The target is a bacterial 3-oxoacid CoA-transferase: MADYNAMELMICVAARNLENGATVVVGTGAPCAAAMLSQKTHSPNLTIMFEAGGVAPILPSMPISVGDSRTFHKAILASSMPDIMETCQRGMVDYTFLGGAQIDMYGNINSTMIGANHAKPKVRFPGSGGANDLASLCWRTMVMTPQDSKRFTDKIDFITSPGYLSGGNSRYEAGLPKGTGPYRIITNMAIMGFDDTSKRMKVLNINPGYNRTDIQDNCGFELLWADRITETEPPHEEELRILREEVDPHRYIIGR

The starting binder is a nanobody: QVQLQESGGGLVQAGGSLRLSCTTSGFTDSIRIISWFRQAPGEEREFVGAIRILQGGTDYADSVEGRFTISRDNAKNTFYLQMNSLKTEDTAVYYCARPKFNFDGAYYESDYDVWGQGTQVTVSS

The predicted pose of the binder on its target:
């Protein structure tokens, strides 16, 4: 019997994908819980930045914070100046979590509006303000989302957060920095990455209780599959303890 | 186990007001978002608005923004949809619902695993 729910697994997986000493921008909710869990487990020097208020202090890594062009604290506090914006690009954030209504096989995201008729949209989101900037300027973007064919679709209405665009080198050819882009898509069914050459979404791990058919049937485009597919490692006892007792003790995020 | 029940529907003239209630029961500590949807005859359910318990924020569909307000009674596990300046196009069955997952983002109908039975609102001209 599983001793955890899907939210707990997704948060643990997201936390494992953050690196000690890195920087991460999160909103509230599941991404914040993942960053906190990572910081309380394997990434004690993870620097967490909050996108929602723009006012949360960002603590740089002590050993690396001496350089003037790499000082996140200075760049964040003075982000309204042209010279500071150029400096922020050179000191890019390592990780961020993006959300949206649609994601295609190249990790392009629409988070603004869905539907053929703007007067009567079927789904409405918060605006796409900083999401486009984050998708363009972070080294690695990640998504935590339920998996279904409405979200995972090759018929994206609008790109608000660029992924790998049309695949191959098209992101780089469009002027986005080399080495940046979508990294991991974490769902209730699977963990997905992107093929190094084609930049198509590729399944890396299958979550406990799911099979290939479940994952493919809940995606509106053909997925690629890694040569060696392994089962997603379930939450460890210590991850669950910290998540339930320290990160989200009232279960506001992880639920029941 | 979580159960939702709408009440307060009825007939009202255009320009009037009506307040719907969504009463929650069962394991209500798992409720972090309550959303309202509506379904007009021959149409798919459409999002009306949502309230987030933790942050206290609300979101509304463009068609109802400024006219509808979602609130909650902290003590009674009840959520309200106050509908003002009603129009004939607001005629629909109104549902409250809870999503499967506690993510920020889209309010797709398919994200919701617990639904009330619905309450009819009819706006006459």
């Amino acid at each position: 019997m599983a001793d955890y729910n899907a939210m707990e697994l997704m948060i643990c997986v997201a936390a494992r994908n953050l690196e000690n000493g890195a920087t991460v921008v999160v909103g509230t909710g599941a991404p914040c819980a993942a960053a906190m869990l990572s910081q309380k487990t394997h990434s004690p020097n993870l620097t967490i930045m909050f996108e929602a208020g723009g006012v949360a202090p960002i603590l740089p890594s002590m050993p690396i914070s001496v350089g003037d062009s790499r000082t996140f604290h200075k760049a964040i506090l003075a982000s309204s100046m042209p010279d500071i914006m150029e400096t922020c690009q050179r000191g890019m954030v390592d990780y961020t979590f993006l959300g949206g209504a649609q994601i295609d096989m190249y990790g392009n995201i629409n988070s603004t509006m869905i539907g053929a008729n703007h007067a009567k949209p079927k789904v409405r989101f918060p605006g796409s303000g900083g999401a486009n900037d984050l998708a363009s300027l972070c080294w690695r973007t990640m998504v935590m989302t339920p998996q279904d064919s409405k979200r995972f679709t090759d018929k994206i209405d609008f790109i608000t957060s660029p992924g790998y665009l049309s695949g191959g080198n098209s992101r780089y050819e469009a002027g986005l920095p080399k080495g940046t882009g979508p990294y991991r898509i974490i769902t209730n069914m699977a963990i997905m990455g992107f093929d190094d050459t084609s930049k198509r979404m590729k399944v890396l791990n299958i979550n406990p209780g799911y099979n290939r058919t479940d994952i493919q049937d809940n995606c509106g485009f053909e997925l690629l599959w890694a040569d060696r597919i392994t089962e997603t490692e379930p939450p460890h006892e210590e991850e669950l303890r910290i998540l339930r007792e320290e990160v989200d003790p009232h279960r506001y995020i992880i639920g029941r | 186990q979580v159960q939702l029940q709408e009440s307060g529907g009825g007939l009202v003239q255009a320009g009037g007001s009506l307040r719907l209630s969504c009463t929650t029961s069962g394991f209500t500590d798992s409720i972090r978002i309550i959303s309202w949807f509506r379904q007009a005859p021959g149409e798919e359910r459409e999002f009306v608005g949502a309230i987030r318990i933790l942050q206290g924020g609300t979101d509304y569909a463009d068609s109802v923004e400024g006219r509808f307000t979602i609130s909650r009674d902290n003590a009674k596990n009840t959520f309200y949809l106050q509908m003002n300046s009603l129009k004939t196009e607001d005629t629909a069955v109104y549902y409250c619902a809870r999503p499967k997952f506690n993510f920020d983002g889209a309010y797709y109908e398919s994200d919701y695993d617990v639904w009330g039975q619905g309450t009819q609102v009819t706006v006459s001209s």

Numbering is sequential along each chain, not by an antibody scheme. In the binder's CDR3, Phe101 and Phe103 cover a largely nonpolar patch around target Met7 and Pro146, while Tyr108 lies against target Ala101, Lys150 and Arg151. CDR1 and part of CDR2 meet the target's C-terminal loop, around Tyr252 and Arg256. All structures and effects here are computed predictions, with no binding measurements behind them.

## Serine 30 to glycine

The serine 30 to glycine substitution in CDR1 enhances predicted affinity. Ser30 only grazes target Arg256, whereas Gly30 lightly touches target His250, Arg251, Tyr252 and Gly255. Losing the side chain may let the two loops settle together. This mutant becomes the running best.

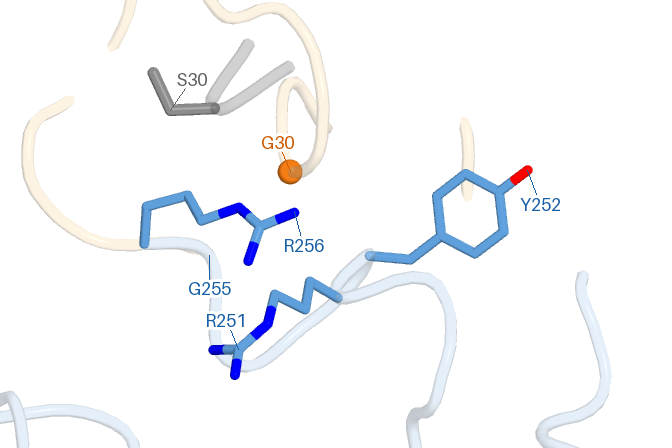
Serine 30 (gray) to glycine (orange), with target Arg251, Tyr252, Gly255 and Arg256 in blue. Only one of the repeated predictions is pictured each time, with dashes for its possible hydrogen bonds; the text goes by what most predictions agree on, which may be fewer bonds.

## Phenylalanine 101 to proline

Judged against the running best, phenylalanine 101 to proline confers greatly diminished predicted binding. The phenyl ring rests on target Met7, Pro146 and Asn188, and the mutant cannot be placed reliably. Lost aromatic packing is a likely cause, perhaps compounded by proline's backbone constraints.

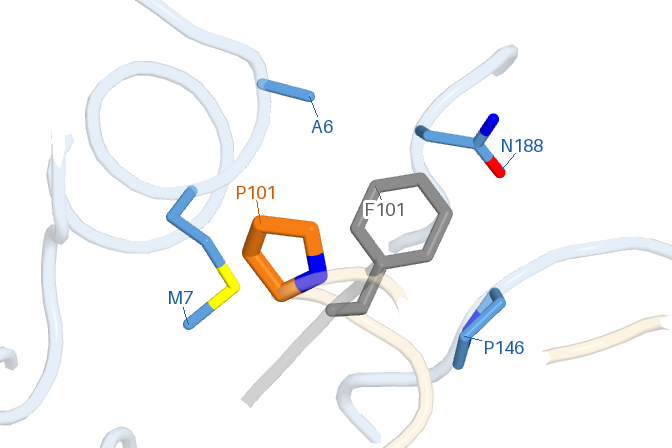
Phenylalanine 101 to proline, overlaid on the earlier pose, near target Met7, Pro146 and Asn188.

## Phenylalanine 101 to isoleucine

The modelled effect of phenylalanine 101 to isoleucine is a large reduction in binding. Isoleucine is hydrophobic too, yet no dependable complex emerges. The surface around target Met7 and Pro146 apparently needs the reach and flat face of an aromatic ring.

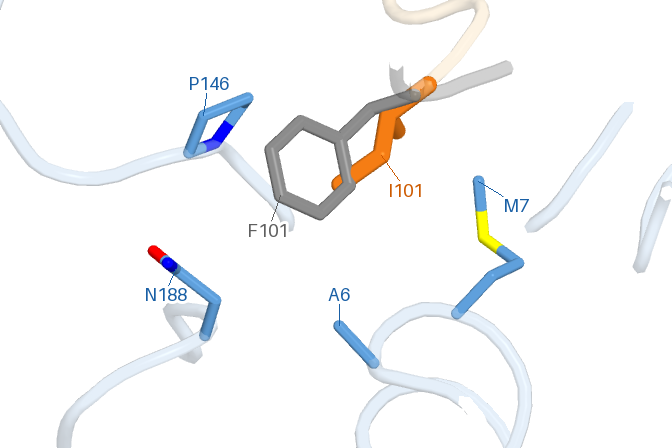
Phenylalanine 101 to isoleucine, with target Ala6, Met7, Pro146 and Asn188.

## Phenylalanine 27 to arginine

With phenylalanine 27 to arginine, the binder is expected to bind about as avidly as the running best. This CDR1 change replaces packing against target Arg256 with a nearby like charge, and the binder shifts. The contacts don't explain why this is tolerated. Phe27 stays.

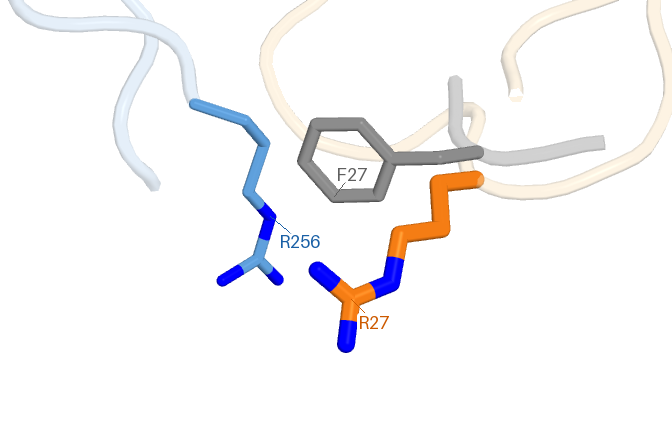
Phenylalanine 27 to arginine, beside target Arg256.

## Glycine 30 to aspartate

The glycine 30 to aspartate substitution reduces predicted affinity. Where glycine skims the target's C-terminal loop, Asp30 presses on Gly255 and Arg256 and hydrogen-bonds to the latter's backbone. Glycine outperforms both serine and aspartate, so small size or backbone freedom may matter more here than added contacts.

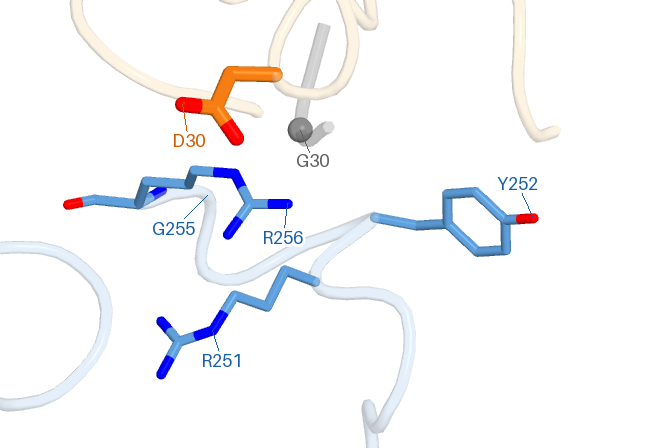
Glycine 30 to aspartate, with target Arg251, Tyr252, Gly255 and Arg256.

## Glycine 105 to arginine

Compared with the running best, glycine 105 to arginine in CDR3 confers improved modelled binding. Gly105 scarcely reaches target Phe125 and Pro126. Arg105 lies against target Gly100, Ser111 and Phe125, and its backbone hydrogen-bonds to target Arg151, so it probably fills unused space.

The binder also shifts: its Asp29 and Phe101 gain packing on target Arg256 and Ala6, respectively, while its Phe27 and Ala106 lose theirs on target Arg256 and Ala101. The change is carried forward.

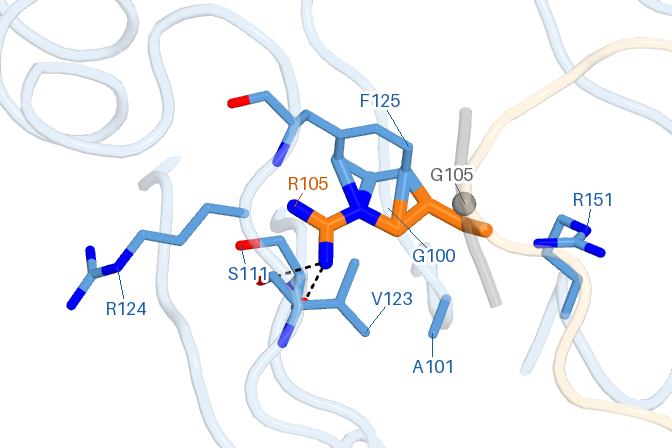
Glycine 105 to arginine, among target Gly100, Ser111, Phe125 and Arg151.

## Tyrosine 108 to lysine

The predicted effect of tyrosine 108 to lysine is a steep drop in binding. Tyr108 hydrogen-bonds to the backbone of target Ala101 and nestles against that residue, Lys150 and Arg151. The mutant has no convincing placement, plausibly because it gives up the ring and brings positive charge toward basic neighbours.

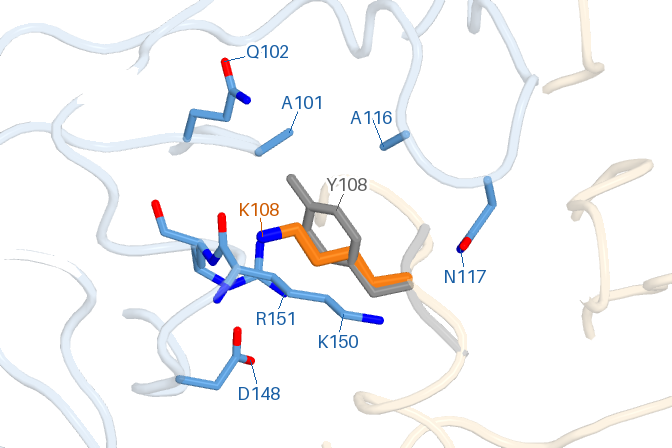
Tyrosine 108 to lysine, overlaid on the earlier pose, near target Ala101, Lys150 and Arg151.

## Aspartate 29 to glutamate

The binder with aspartate 29 to glutamate is predicted to bind about as tightly as the running best. In CDR1, Asp29 packs and forms a salt bridge with target Arg256, which Glu29 merely brushes. That bridge seems to contribute little. Asp29 is retained.

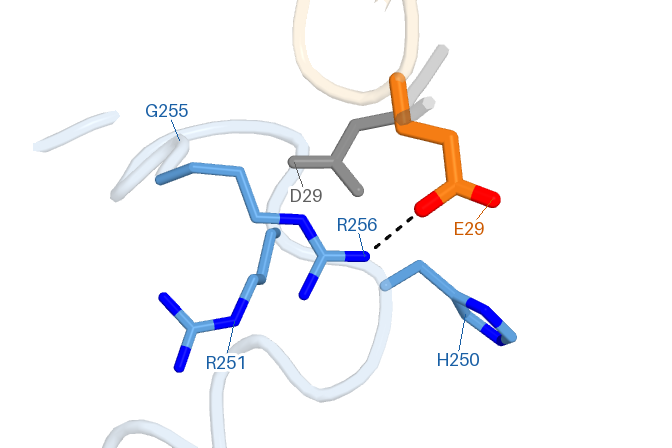
Aspartate 29 to glutamate, with target His250, Arg251, Gly255 and Arg256.

## Tyrosine 108 to arginine

The tyrosine 108 to arginine substitution sharply reduces computed affinity. As with lysine, the binder's position becomes uncertain. Arginine is flat at its tip and donates hydrogen bonds, but it appears a poor substitute for a neutral ring beside target Lys150 and Arg151.

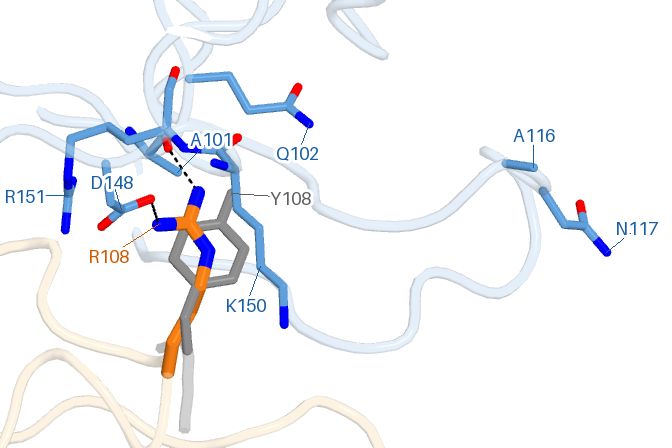
Tyrosine 108 to arginine, with target Ala101, Asp148, Lys150 and Arg151.

## Aspartate 104 to tryptophan

Against the running best, aspartate 104 to tryptophan confers much weaker predicted binding. Asp104 makes no consistent target contact, so lost contacts cannot explain why the mutant lacks a reliable bound position. The bulky ring might distort CDR3 between Phe103 and Arg105.

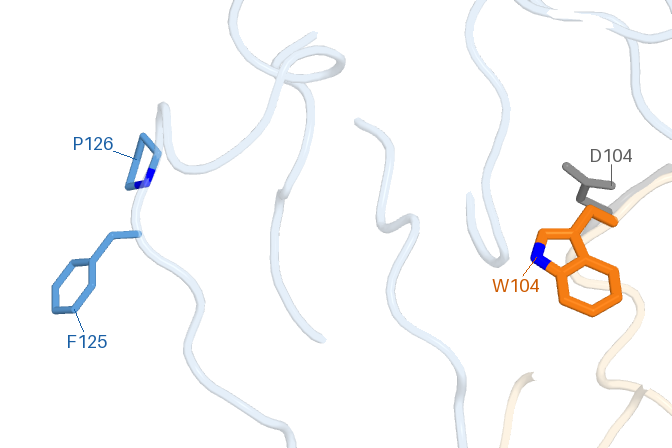
Aspartate 104 to tryptophan, near target Phe125 and Pro126.

## Serine 110 to lysine

The effect of serine 110 to lysine on modelled binding is a large reduction. Ser110, in CDR3, just reaches target Asp148 and Lys150, and the mutant yields no trustworthy complex. Crowding or repulsion from Lys150 could outweigh any attraction to Asp148.

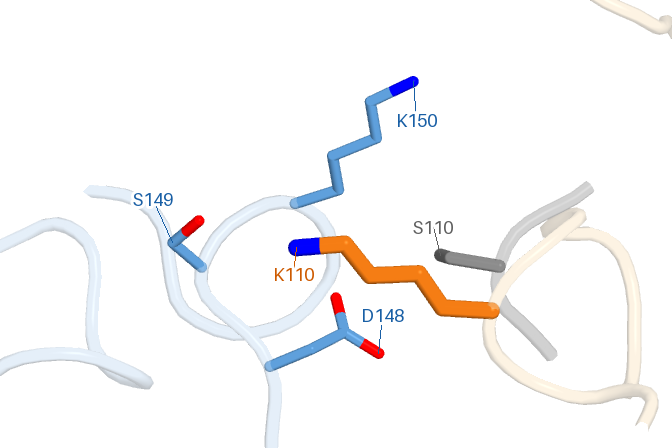
Serine 110 to lysine, beside target Asp148, Ser149 and Lys150.

## Phenylalanine 103 to glutamine

With phenylalanine 103 to glutamine, the binder is expected to bind less avidly than the running best. Phe103 sits among target Met7, Met10, Ala30, Met144, Thr145 and Pro146, of which Gln103 keeps only Pro146. The binder shifts, losing Phe101's packing on target Met10 and Asn102's hydrogen bond to target Ile253. A polar amide presumably fills this greasy pocket poorly.

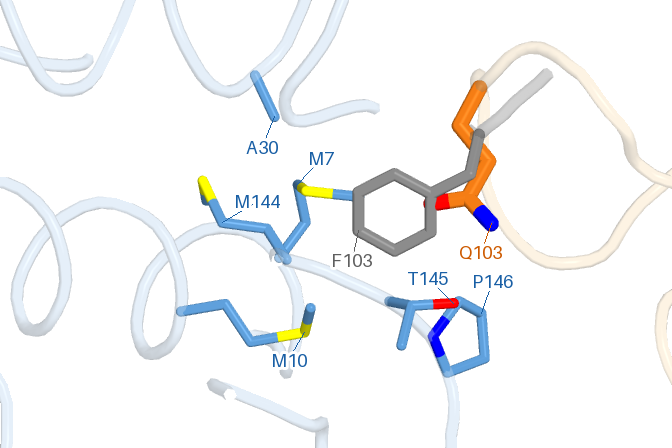
Phenylalanine 103 to glutamine, among target Met7, Met10, Met144 and Pro146.

## Arginine 32 to asparagine

The arginine 32 to asparagine substitution in CDR1 greatly enhances predicted affinity. In the running best, Arg32 makes only glancing contact with target Tyr252, whereas Asn32 packs against it. A short, neutral side chain may suit this arginine-bearing target loop better, though the contact alone hardly explains so large a gain. This mutant is the new running best.

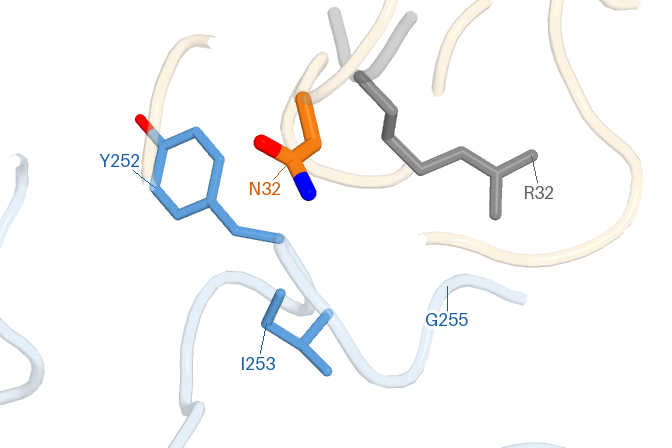
Arginine 32 to asparagine, with target Tyr252, Ile253 and Gly255.

## Phenylalanine 101 to tyrosine

Judged against the running best, phenylalanine 101 to tyrosine confers essentially no change in predicted binding. Both rings contact target Ala6, Met7, Met10, Pro146 and Asn188, and tyrosine adds a hydrogen bond to Asn188. The ring seems to be what counts, and Phe101 stays.

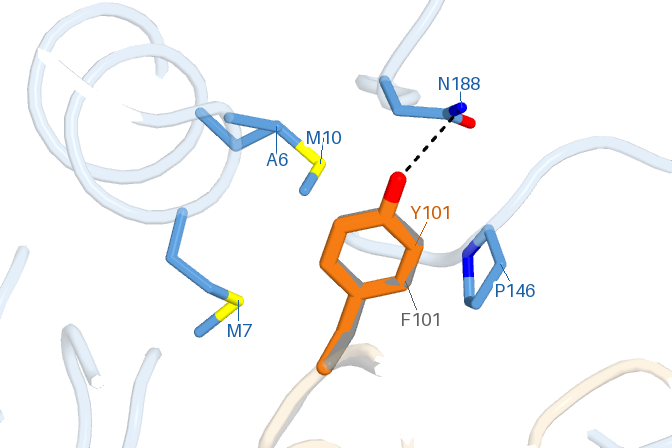
Phenylalanine 101 to tyrosine, with target Met7, Met10, Pro146 and Asn188.

## Isoleucine 31 to lysine

The computed effect of isoleucine 31 to lysine is a severe loss of binding. Ile31 only grazes target Tyr252, and Lys31 finds no steady partner. Elsewhere, binder Leu54 loses its packing on target Ile253, while binder Ser110 gains a hydrogen bond to target Asp148. These modest differences leave the loss largely unexplained, though isoleucine may support CDR1's shape.

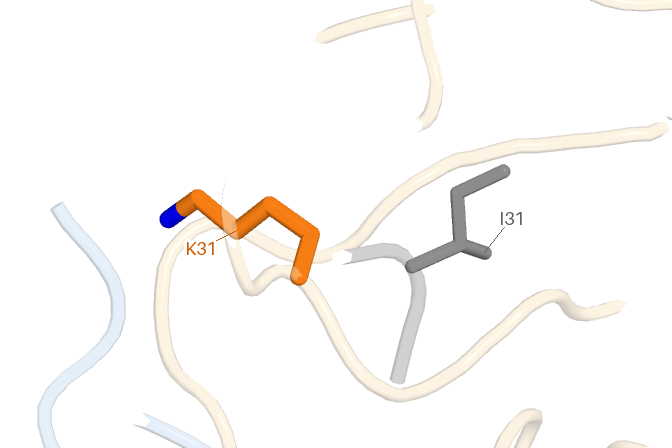
Isoleucine 31 to lysine, with the old binder overlaid on the new pose and no target residue close enough to draw.

## Asparagine 102 to phenylalanine

The binder with asparagine 102 to phenylalanine is predicted to bind less avidly than the running best. In CDR3, Asn102 hydrogen-bonds to the backbone of target Tyr252 and Ile253. Phe102 keeps the packing on Ile253 but cannot make those bonds, which probably accounts for the decline.

Binder Phe101 also loses target Ala6, and binder Arg105 loses its Gly100 packing and Arg151 hydrogen bond. New contacts from binder Tyr107 to target Gly100 and binder Ser110 to target Lys150 do not compensate.

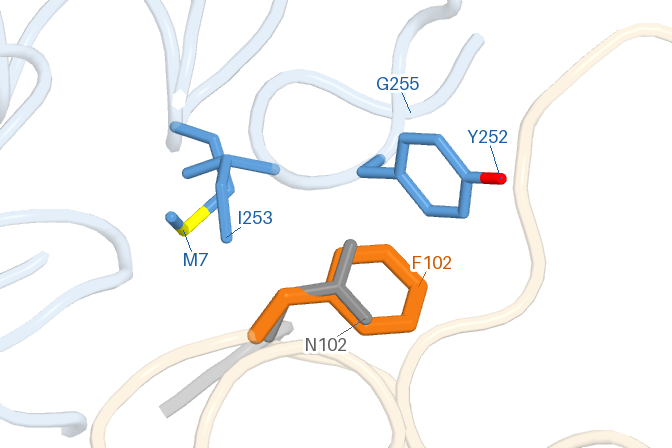
Asparagine 102 to phenylalanine, with target Met7, Tyr252, Ile253 and Gly255.

## What the predictions favor

The best design in the series combines serine 30 to glycine, arginine 32 to asparagine and glycine 105 to arginine. It has a confidently modelled interface and is predicted to bind far better than the start.

Its sequence is: QVQLQESGGGLVQAGGSLRLSCTTSGFTDGINIISWFRQAPGEEREFVGAIRILQGGTDYADSVEGRFTISRDNAKNTFYLQMNSLKTEDTAVYYCARPKFNFDRAYYESDYDVWGQGTQVTVSS

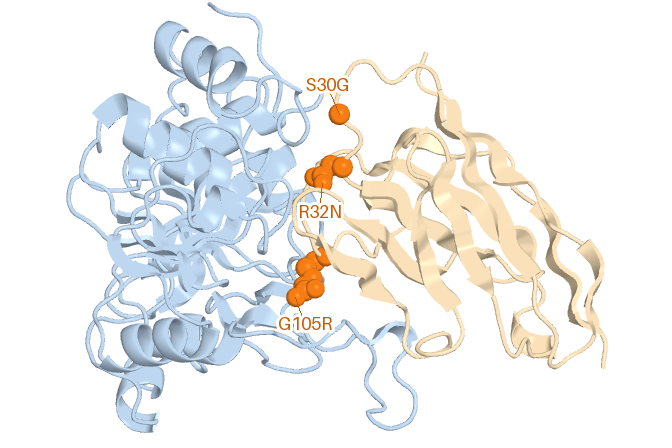
The final complex, with the target pale blue, the binder pale orange and the changed side chains as orange spheres.

The predictions favor an interface carried by CDR3 aromatics: phenylalanine or tyrosine at 101, phenylalanine at 103 in the target's methionine-rich pocket, and tyrosine at 108 against target Ala101, Lys150 and Arg151. Between them, binder Asn102 supplies hydrogen bonds to the target backbone, and Arg105 reaches target Gly100 and Ser111. Facing the target's C-terminal loop, CDR1 does best with compact, neutral residues, Gly30 and Asn32, while positions 27 and 29 tolerate the changes tried.

They disfavor removing those CDR3 rings, replacing Asn102 with a nonpolar ring, or placing aspartate at 30, tryptophan at 104, or lysine at 31 or 110. Even a binder residue that hardly touches the target may not be free to change.